Substitutions in a nanobody designed against a CRM domain protein

A lysine on a loop marks the site studied here on a CRM domain-containing protein from Gammaproteobacteria. The site also takes in strand residues and a helical face bearing two adjacent histidines. All structures and binding outcomes described here come from computation, and none is measured.

Target sequence: MTANNHYQKDVMTQLSNNQVKFLRGKAHSLKPIVMVGANGVTDNVLEEINIALNHHELIKIKVRAEEREDKQAMIDHICQQTKAAKIQVIGHNLSIYRKSANPKIILPK

Starting nanobody: QVQLQESGGGLVQAGGSLRLSCAASGSTDGIFFTGWYRQAPGKEREFVAAITPDGSTYYRDSVKGRFTISRDNAKNTVYLQMNSLKPEDTAVYYCAAKVDGDEEYLNYWGQGTQVTVSS

Predicted starting complex, target first:
């Protein structure tokens, strides 16, 4: 069944500009809950991110990379594997959002 | 601060069972999740299972259906029931808690308990 993939695509592609702005505002005060270091985006890291997204829906991740291209690749990989929407990247801080089965964040229209 | 005390490790034959316990004490109100990791000799530490305060559970794929994580809120204790054990489950098992502190998330670790599965 492809409904879950379609649903996640629709959620990420259907965030309004107002919703993205709202999430960026909420993300500003978050402290990083997951750190991605020299070992990269491991299965352990992905599982921690999945747990944090299920619980908080909007999280901040610190992504350490020596090169800009490596950082971007890690960010893309995280978003692809977790099906989360990229909300903001400021320096080494990545904020991502994924709606959980029991939503905790109320998005504006 | 949080202290984690593990117990329940030992030697068991393949196909057998063990139950690990992780007792948490101290300032436990801010625990975001409690989980188990393991490290075999010469390998990197790997995630095994976790439970969050709302009771949601998470498992490494290779242990799904064999391992069950649970919590006794009255005792502040998290359990890992390990069934159908295989030699590849041999490792030091660590209890871990991630706690939302005032200025940062804090990671606490137990000292580890050895699990050895003989063929």
């Amino acid at each position: 069944m492809t409904a879950n993939n379609h649903y996640q695509k629709d959620v990420m592609t259907q965030l309004s500009n107002n919703q993205v702005k709202f999430l960026r505002g909420k993300a500003h005060s978050l402290k990083p809950i997951v750190m991605v270091g020299a070992n990269g985006v491991t299965d352990n890291v992905l599982e921690e991110i999945n747990i944090a997204l299920n619980h908080h829906e909007l999280i901040k991740i610190k992504v350490r990379a020596e090169e800009r291209e490596d950082k971007q690749a890690m960010i893309d990989h995280i978003c692809q594997q977790t099906k989360a929407a990229k909300i903001q990247v400021i320096g080494h801080n990545l904020s991502i959002y994924r709606k959980s089965a029991n939503p905790k964040i109320i998005l504006p229209k | 601060q949080v202290q984690l005390q593990e117990s329940g490790g030992g030697l068991v034959q393949a196909g057998g069972s063990l139950r690990l316990s992780c007792a948490a004490s101290g300032s436990t109100d801010g625990i975001f999740f409690t989980g188990w990791y393991r490290q075999a000799p010469g390998k990197e530490r790997e995630f095994v299972a976790a439970i969050t305060p709302d009771g949601s559970t998470y498992y490494r794929d290779s242990v799904k259906g064999r391992f069950t994580i649970s919590r006794d809120n009255a005792k502040n204790t998290v359990y890992l029931q390990m069934n159908s054990l295989k030699p590849e489950d041999t490792a030091v098992y660590y209890c871990a808690a991630k706690v939302d502190g005032d200025e940062e998330y804090l990671n606490y670790w137990g000292q580890g308990t050895q699990v050895t599965v003989s063929s």

Numbering is sequential along each chain and follows no antibody scheme. In the starting design, which is the first lead, CDR3 meets the target loop at Lys31 and Ile33. CDR1 lies between that loop and the helical face, while CDR2 and the framework cover target Asn44, Glu47, Glu48, Ile51 and Asn54.

The first mutant is F32Y + G101Y. Phe32 in CDR1 rests against target Ile33, Ile51, Ala52, His55 and His56, and the backbone of Gly101 in CDR3 hydrogen-bonds to target Lys31. If both substitutions are introduced, the predicted result is severely impaired binding. No reliable pose emerges. Either the added hydroxyl or the new ring could crowd the interface, but their effects cannot be separated here.

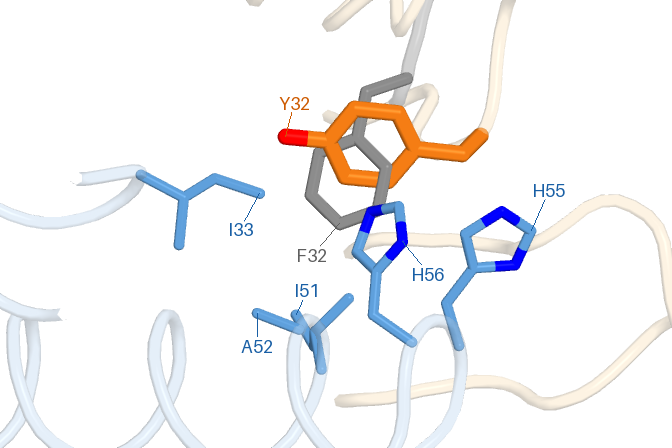
F32Y is shown with the old side chain gray, the new one orange, and target Ile33, Ile51, Ala52, His55 and His56 blue. The close-ups each come from a single predicted structure, whose polar contacts are dashed; some don't hold up in repeat predictions, and the text doesn't count them.

G30R replaces a CDR1 glycine that has no lasting contact with the target. This mutant is predicted to be a better binder than the starting design and becomes the current lead. Arg30 lies near target Lys31, where like charges should repel, so the contacts do not explain the gain.

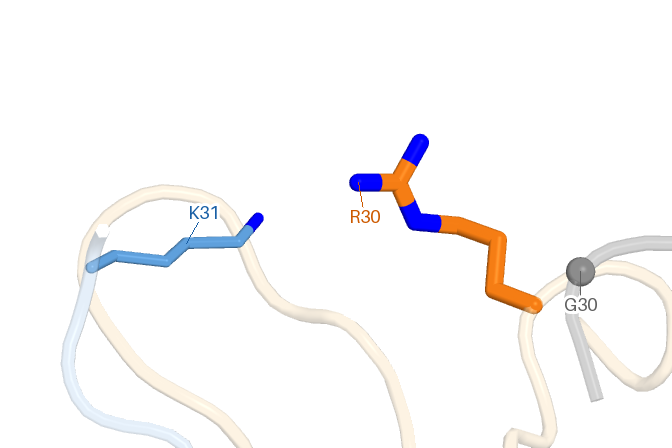
G30R is shown beside target Lys31.

R30W exchanges that arginine, a neighbor of target Lys31, for tryptophan. When it is modeled, the complex is strongly destabilized. The nanobody can no longer be placed with confidence, perhaps because a rigid, bulky ring is harder to accommodate here than flexible arginine or small glycine.

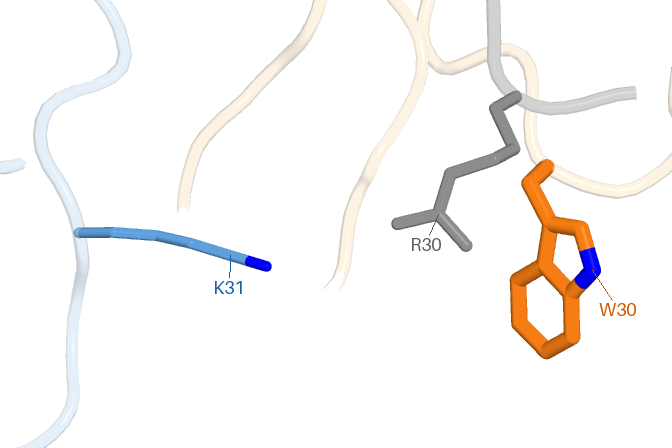
R30W is shown beside target Lys31.

E103S removes the charge of Glu103, a CDR3 residue that only grazes target Lys31. With this substitution, the computed verdict is weaker binding. Ser103 makes the same marginal contact, so the loss may reflect reduced long-range attraction to the lysine.

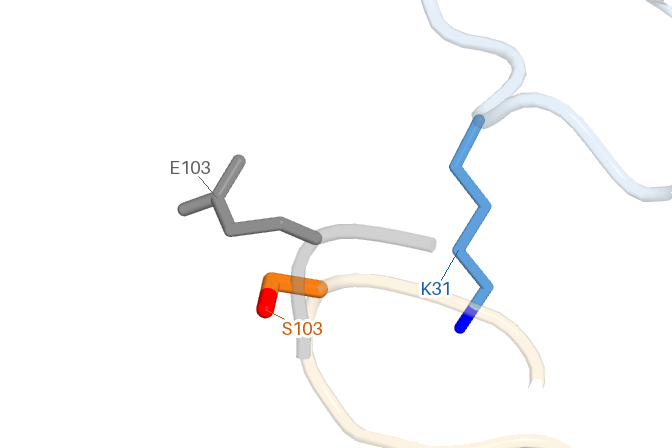
E103S is shown with target Lys31.

D100S alters Asp100 in CDR3, which forms a salt bridge with target Lys31. The mutant is expected to bind far more weakly than the current lead. It yields no dependable pose. Serine cannot form an ion pair, which suggests that the negative charge helps anchor CDR3.

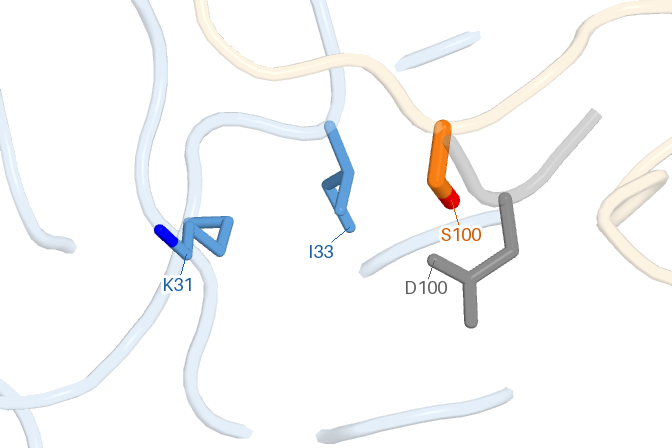
D100S is shown with target Lys31 and Ile33.

R30T puts threonine in place of the CDR1 arginine near target Lys31. Modeling this substitution gives a less stable complex. Thr30 keeps no regular contact with the target. Arginine thus outperforms glycine, tryptophan and threonine, possibly through an effect on loop shape or overall charge.

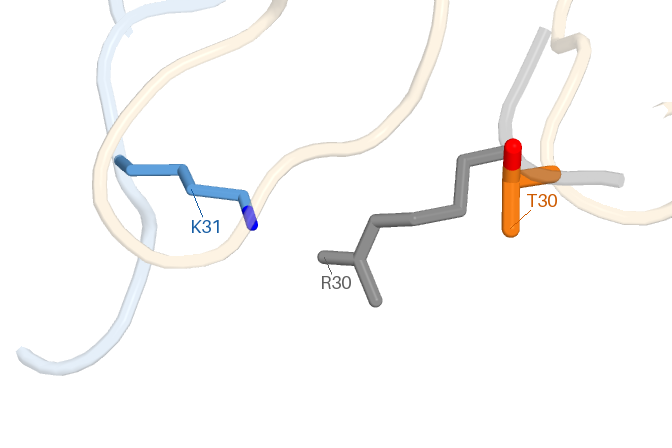
R30T is shown with target Lys31.

G101M adds a side chain to the CDR3 glycine whose backbone bonds to target Lys31. If it is introduced, binding is predicted to suffer greatly. No convincing arrangement of the complex is found. The position may need glycine's small size or backbone freedom, a reading also consistent with the earlier mutant containing G101Y.

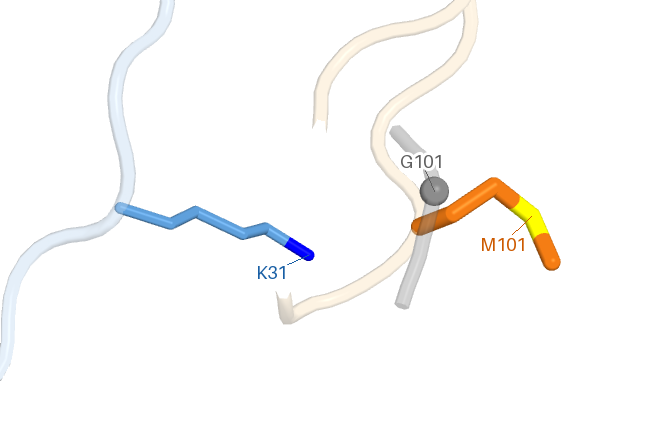
G101M is laid onto the earlier design's pose, with target Lys31.

F32I + A50S changes both Phe32, seated among target Ile33, Ile51, Ala52 and the two histidines, and Ala50 in CDR2, which brushes target Ile51. The mutant is predicted to be a much poorer binder than the current lead. The pose shifts, and Ile32 retains only target His56. Ser50 hydrogen-bonds to target His55, against which nanobody Phe33 and Thr52 now also pack, while framework Phe47 loses its backbone bond to target Asn44. Loss of the broad aromatic ring is a plausible cause, although neither substitution is tested alone.

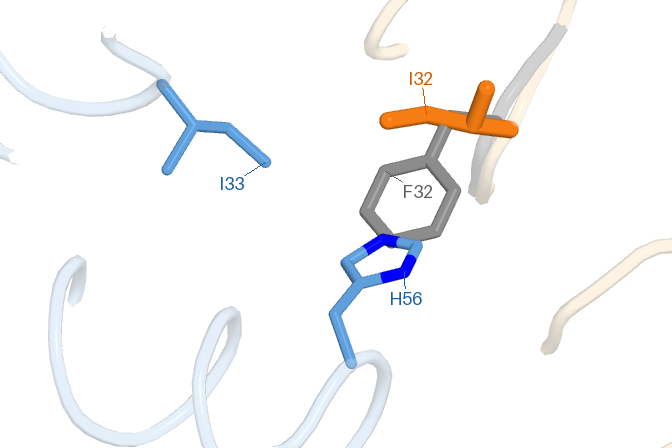
F32I is shown with target Ile33 and His56, the old binder laid onto the new pose.

L106K replaces a CDR3 leucine that makes no persistent target contact. When it is modeled, the complex is stabilized, and this mutant, which retains G30R, becomes the current lead. Lys106 does not engage the target either. However, nanobody Asp54 now meets target His55, and nanobody Glu104 gains packing against target Met35 and a salt bridge to target Lys62. The benefit appears indirect, perhaps through a repositioning of CDR3.

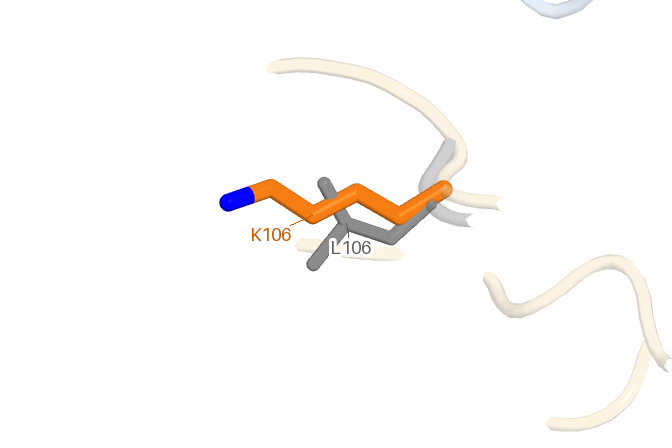
L106K is shown with no target residue near enough to draw.

K98R + E104D makes two charge-preserving substitutions in CDR3. Lys98 lies against target Ile33, hydrogen-bonds to its backbone and pairs with target Glu48, while Glu104 contacts target Pro32, Met35 and Lys62. If both are introduced, the prediction is a large loss of binding. Arg98 keeps the hydrogen bond and salt bridge but not the packing. Asp104 only skims target Lys31 and Pro32, and nanobody Phe32 loses target His56. The shorter acid probably cannot reach Lys62, though the bulkier arginine may also contribute.

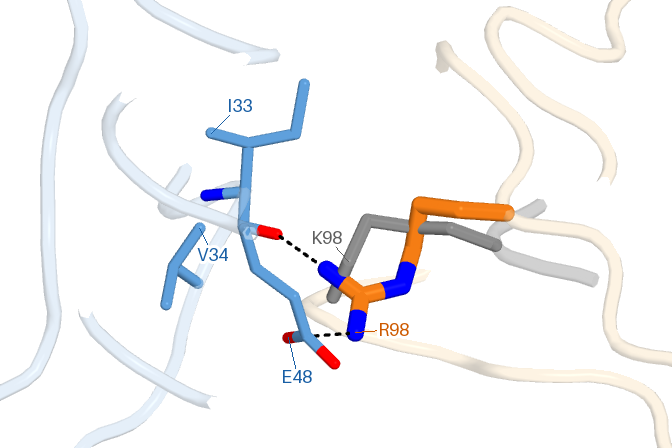
K98R is shown with target Ile33, Val34 and Glu48.

K98Y changes only Lys98, the nanobody's link to target Ile33 and Glu48. This mutant is computed to bind far less well than the current lead. Its placement on the target is uncertain. Tyrosine lacks the charge to pair with Glu48 and may fit poorly where a slender chain lay.

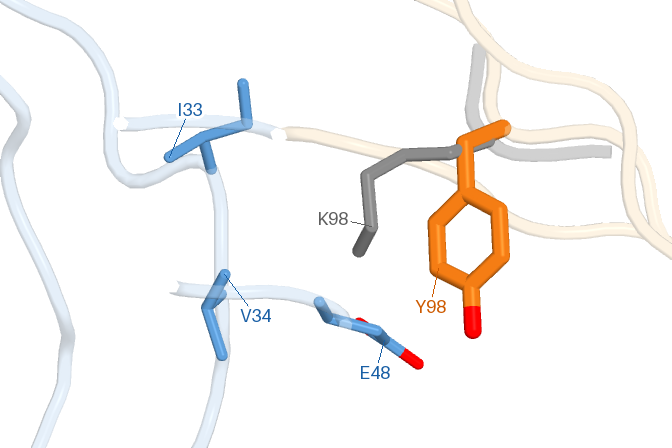
K98Y is laid onto the earlier design's pose, with target Ile33, Val34 and Glu48.

E103D shortens Glu103 in CDR3, which lightly contacts target Lys31 and Pro32 in the current lead. In the model, the substitution destabilizes the complex. Asp103 keeps those faint contacts, but packing is lost between nanobody Asp54 and target His55, and between nanobody Glu104 and target Met35. Together with E103S, this suggests that charge alone is insufficient and that glutamate's length matters.

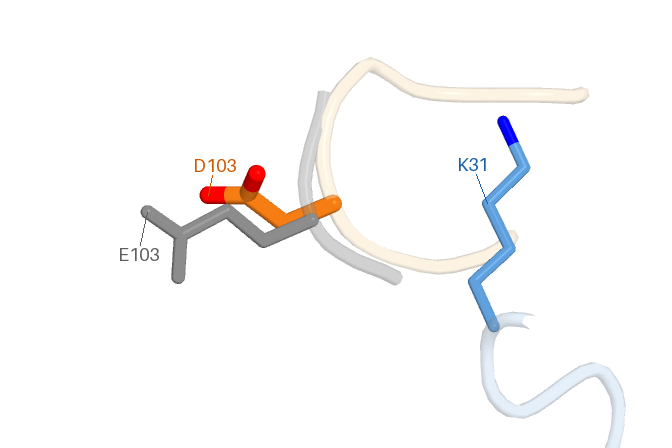
E103D is shown with target Lys31.

T52Y enlarges Thr52 in CDR2, which just reaches target Ile51 and His55. If it is introduced, binding is expected to weaken. Tyr52 packs against target His55 and His56, and the framework gains hydrogen bonds, but nanobody Phe32 loses target Ile51, Ala52 and His55. The new ring seems to compete with Phe32 for the same surface.

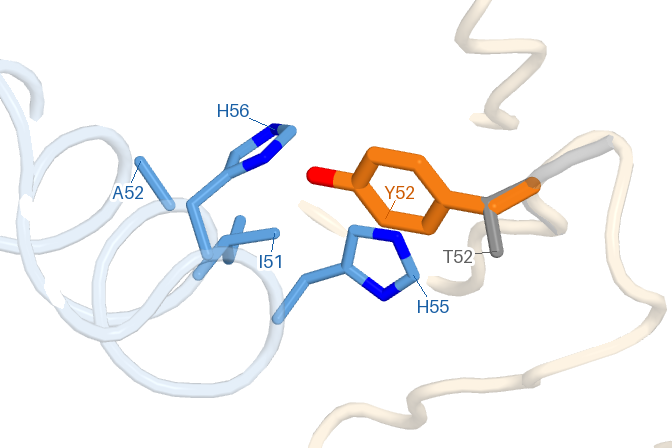
T52Y is shown with target Ile51, Ala52, His55 and His56, the old binder laid onto the new pose.

D100E + D102P changes two CDR3 aspartates: Asp100 forms the salt bridge to target Lys31, and Asp102 scarcely contacts that lysine. The mutant is predicted to bind better than the current lead and takes its place. Glu100 keeps the salt bridge and adds packing against Lys31, Pro102 remains peripheral, and nanobody Arg30 is no longer close to the lysine. A longer acid, a stiffer loop and reduced repulsion could each help, so neither substitution can take sole credit.

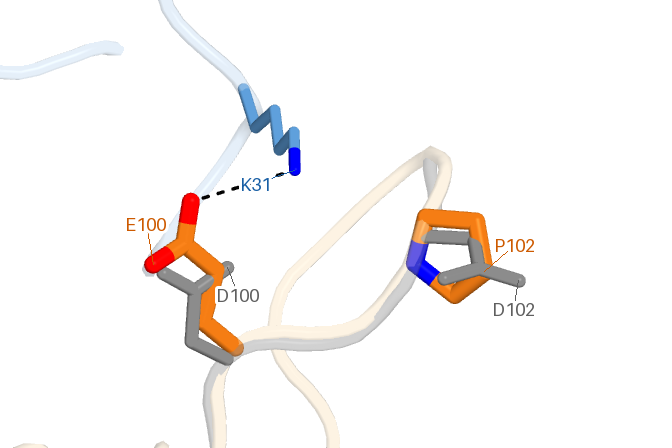
D100E + D102P is shown with target Lys31.

Y58Q replaces Tyr58 in CDR2, which lies against target Ile51 and Asn54 and hydrogen-bonds to the latter. When it is modeled, the complex loses stability. Gln58 still contacts Ile51 and bonds to the side chain and backbone of target Glu47, but gives up Asn54. The new hydrogen bonds apparently do not make up for the tyrosine's fit along the helix.

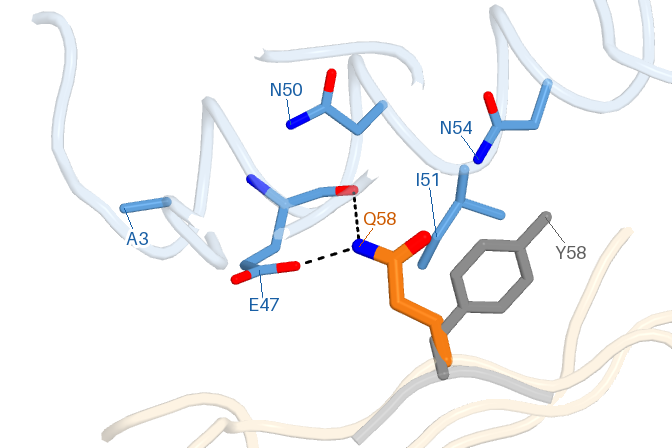
Y58Q is shown with target Glu47, Asn50, Ile51 and Asn54.

Y59L alters the neighboring CDR2 tyrosine, which has no sustained target contact. If it is introduced, predicted binding is essentially unchanged, and the current lead is kept. Leu59 also stays out of the interface, which probably accounts for the tolerance.

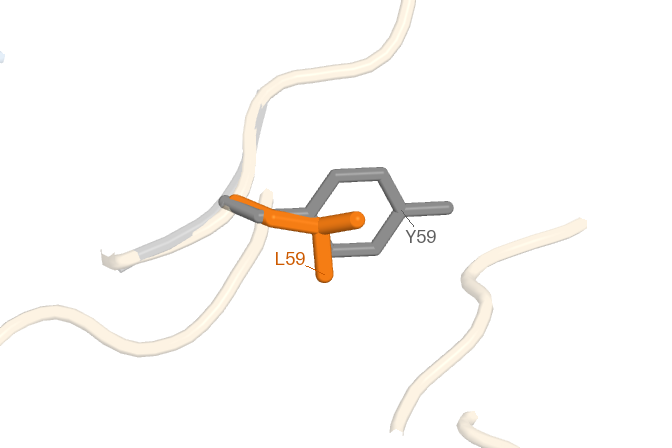
Y59L is shown with no target residue near enough to draw.

The best design overall carries G30R + D100E + D102P + L106K. It is predicted to bind far better than the starting nanobody, and its interface is modeled with confidence.

Final nanobody: QVQLQESGGGLVQAGGSLRLSCAASGSTDRIFFTGWYRQAPGKEREFVAAITPDGSTYYRDSVKGRFTISRDNAKNTVYLQMNSLKPEDTAVYYCAAKVEGPEEYKNYWGQGTQVTVSS

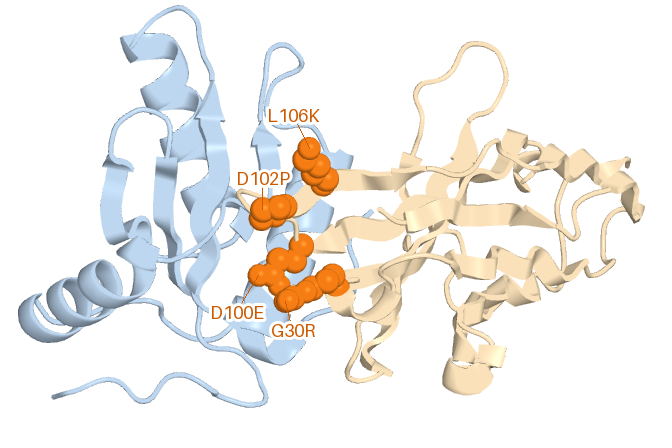
The final complex is shown with the target pale blue, the nanobody pale orange, and side chains that differ from the start as orange spheres.

The predictions favor a binder that meets the helical face with aromatic rings and the loop and strands with complementary charges. On the helical side, nanobody Phe32 spans target Ile33, Ile51, Ala52 and both histidines, and nanobody Tyr58 covers target Ile51 and Asn54. Framework Tyr37, Arg45 and Phe47, none of them varied here, hold target Asn44. In CDR3, the preferred residues are lysine at 98 for target Ile33 and Glu48, an acid at 100 and glycine at 101 for target Lys31, and glutamate at 103. Nanobody Glu104 reaches target Met35 and Lys62, and nanobody Tyr105 lies along the target loop. Glu100 is favored in combination with Pro102, while Arg30 and Lys106 appear to help indirectly.

The predictions disfavor removing the charge at nanobody position 98 or 100, adding bulk at 101, shortening the CDR3 glutamates, and placing large rings at 30 or 52. They also argue against gaining new contacts at the expense of the aromatic packing of Phe32 or Tyr58.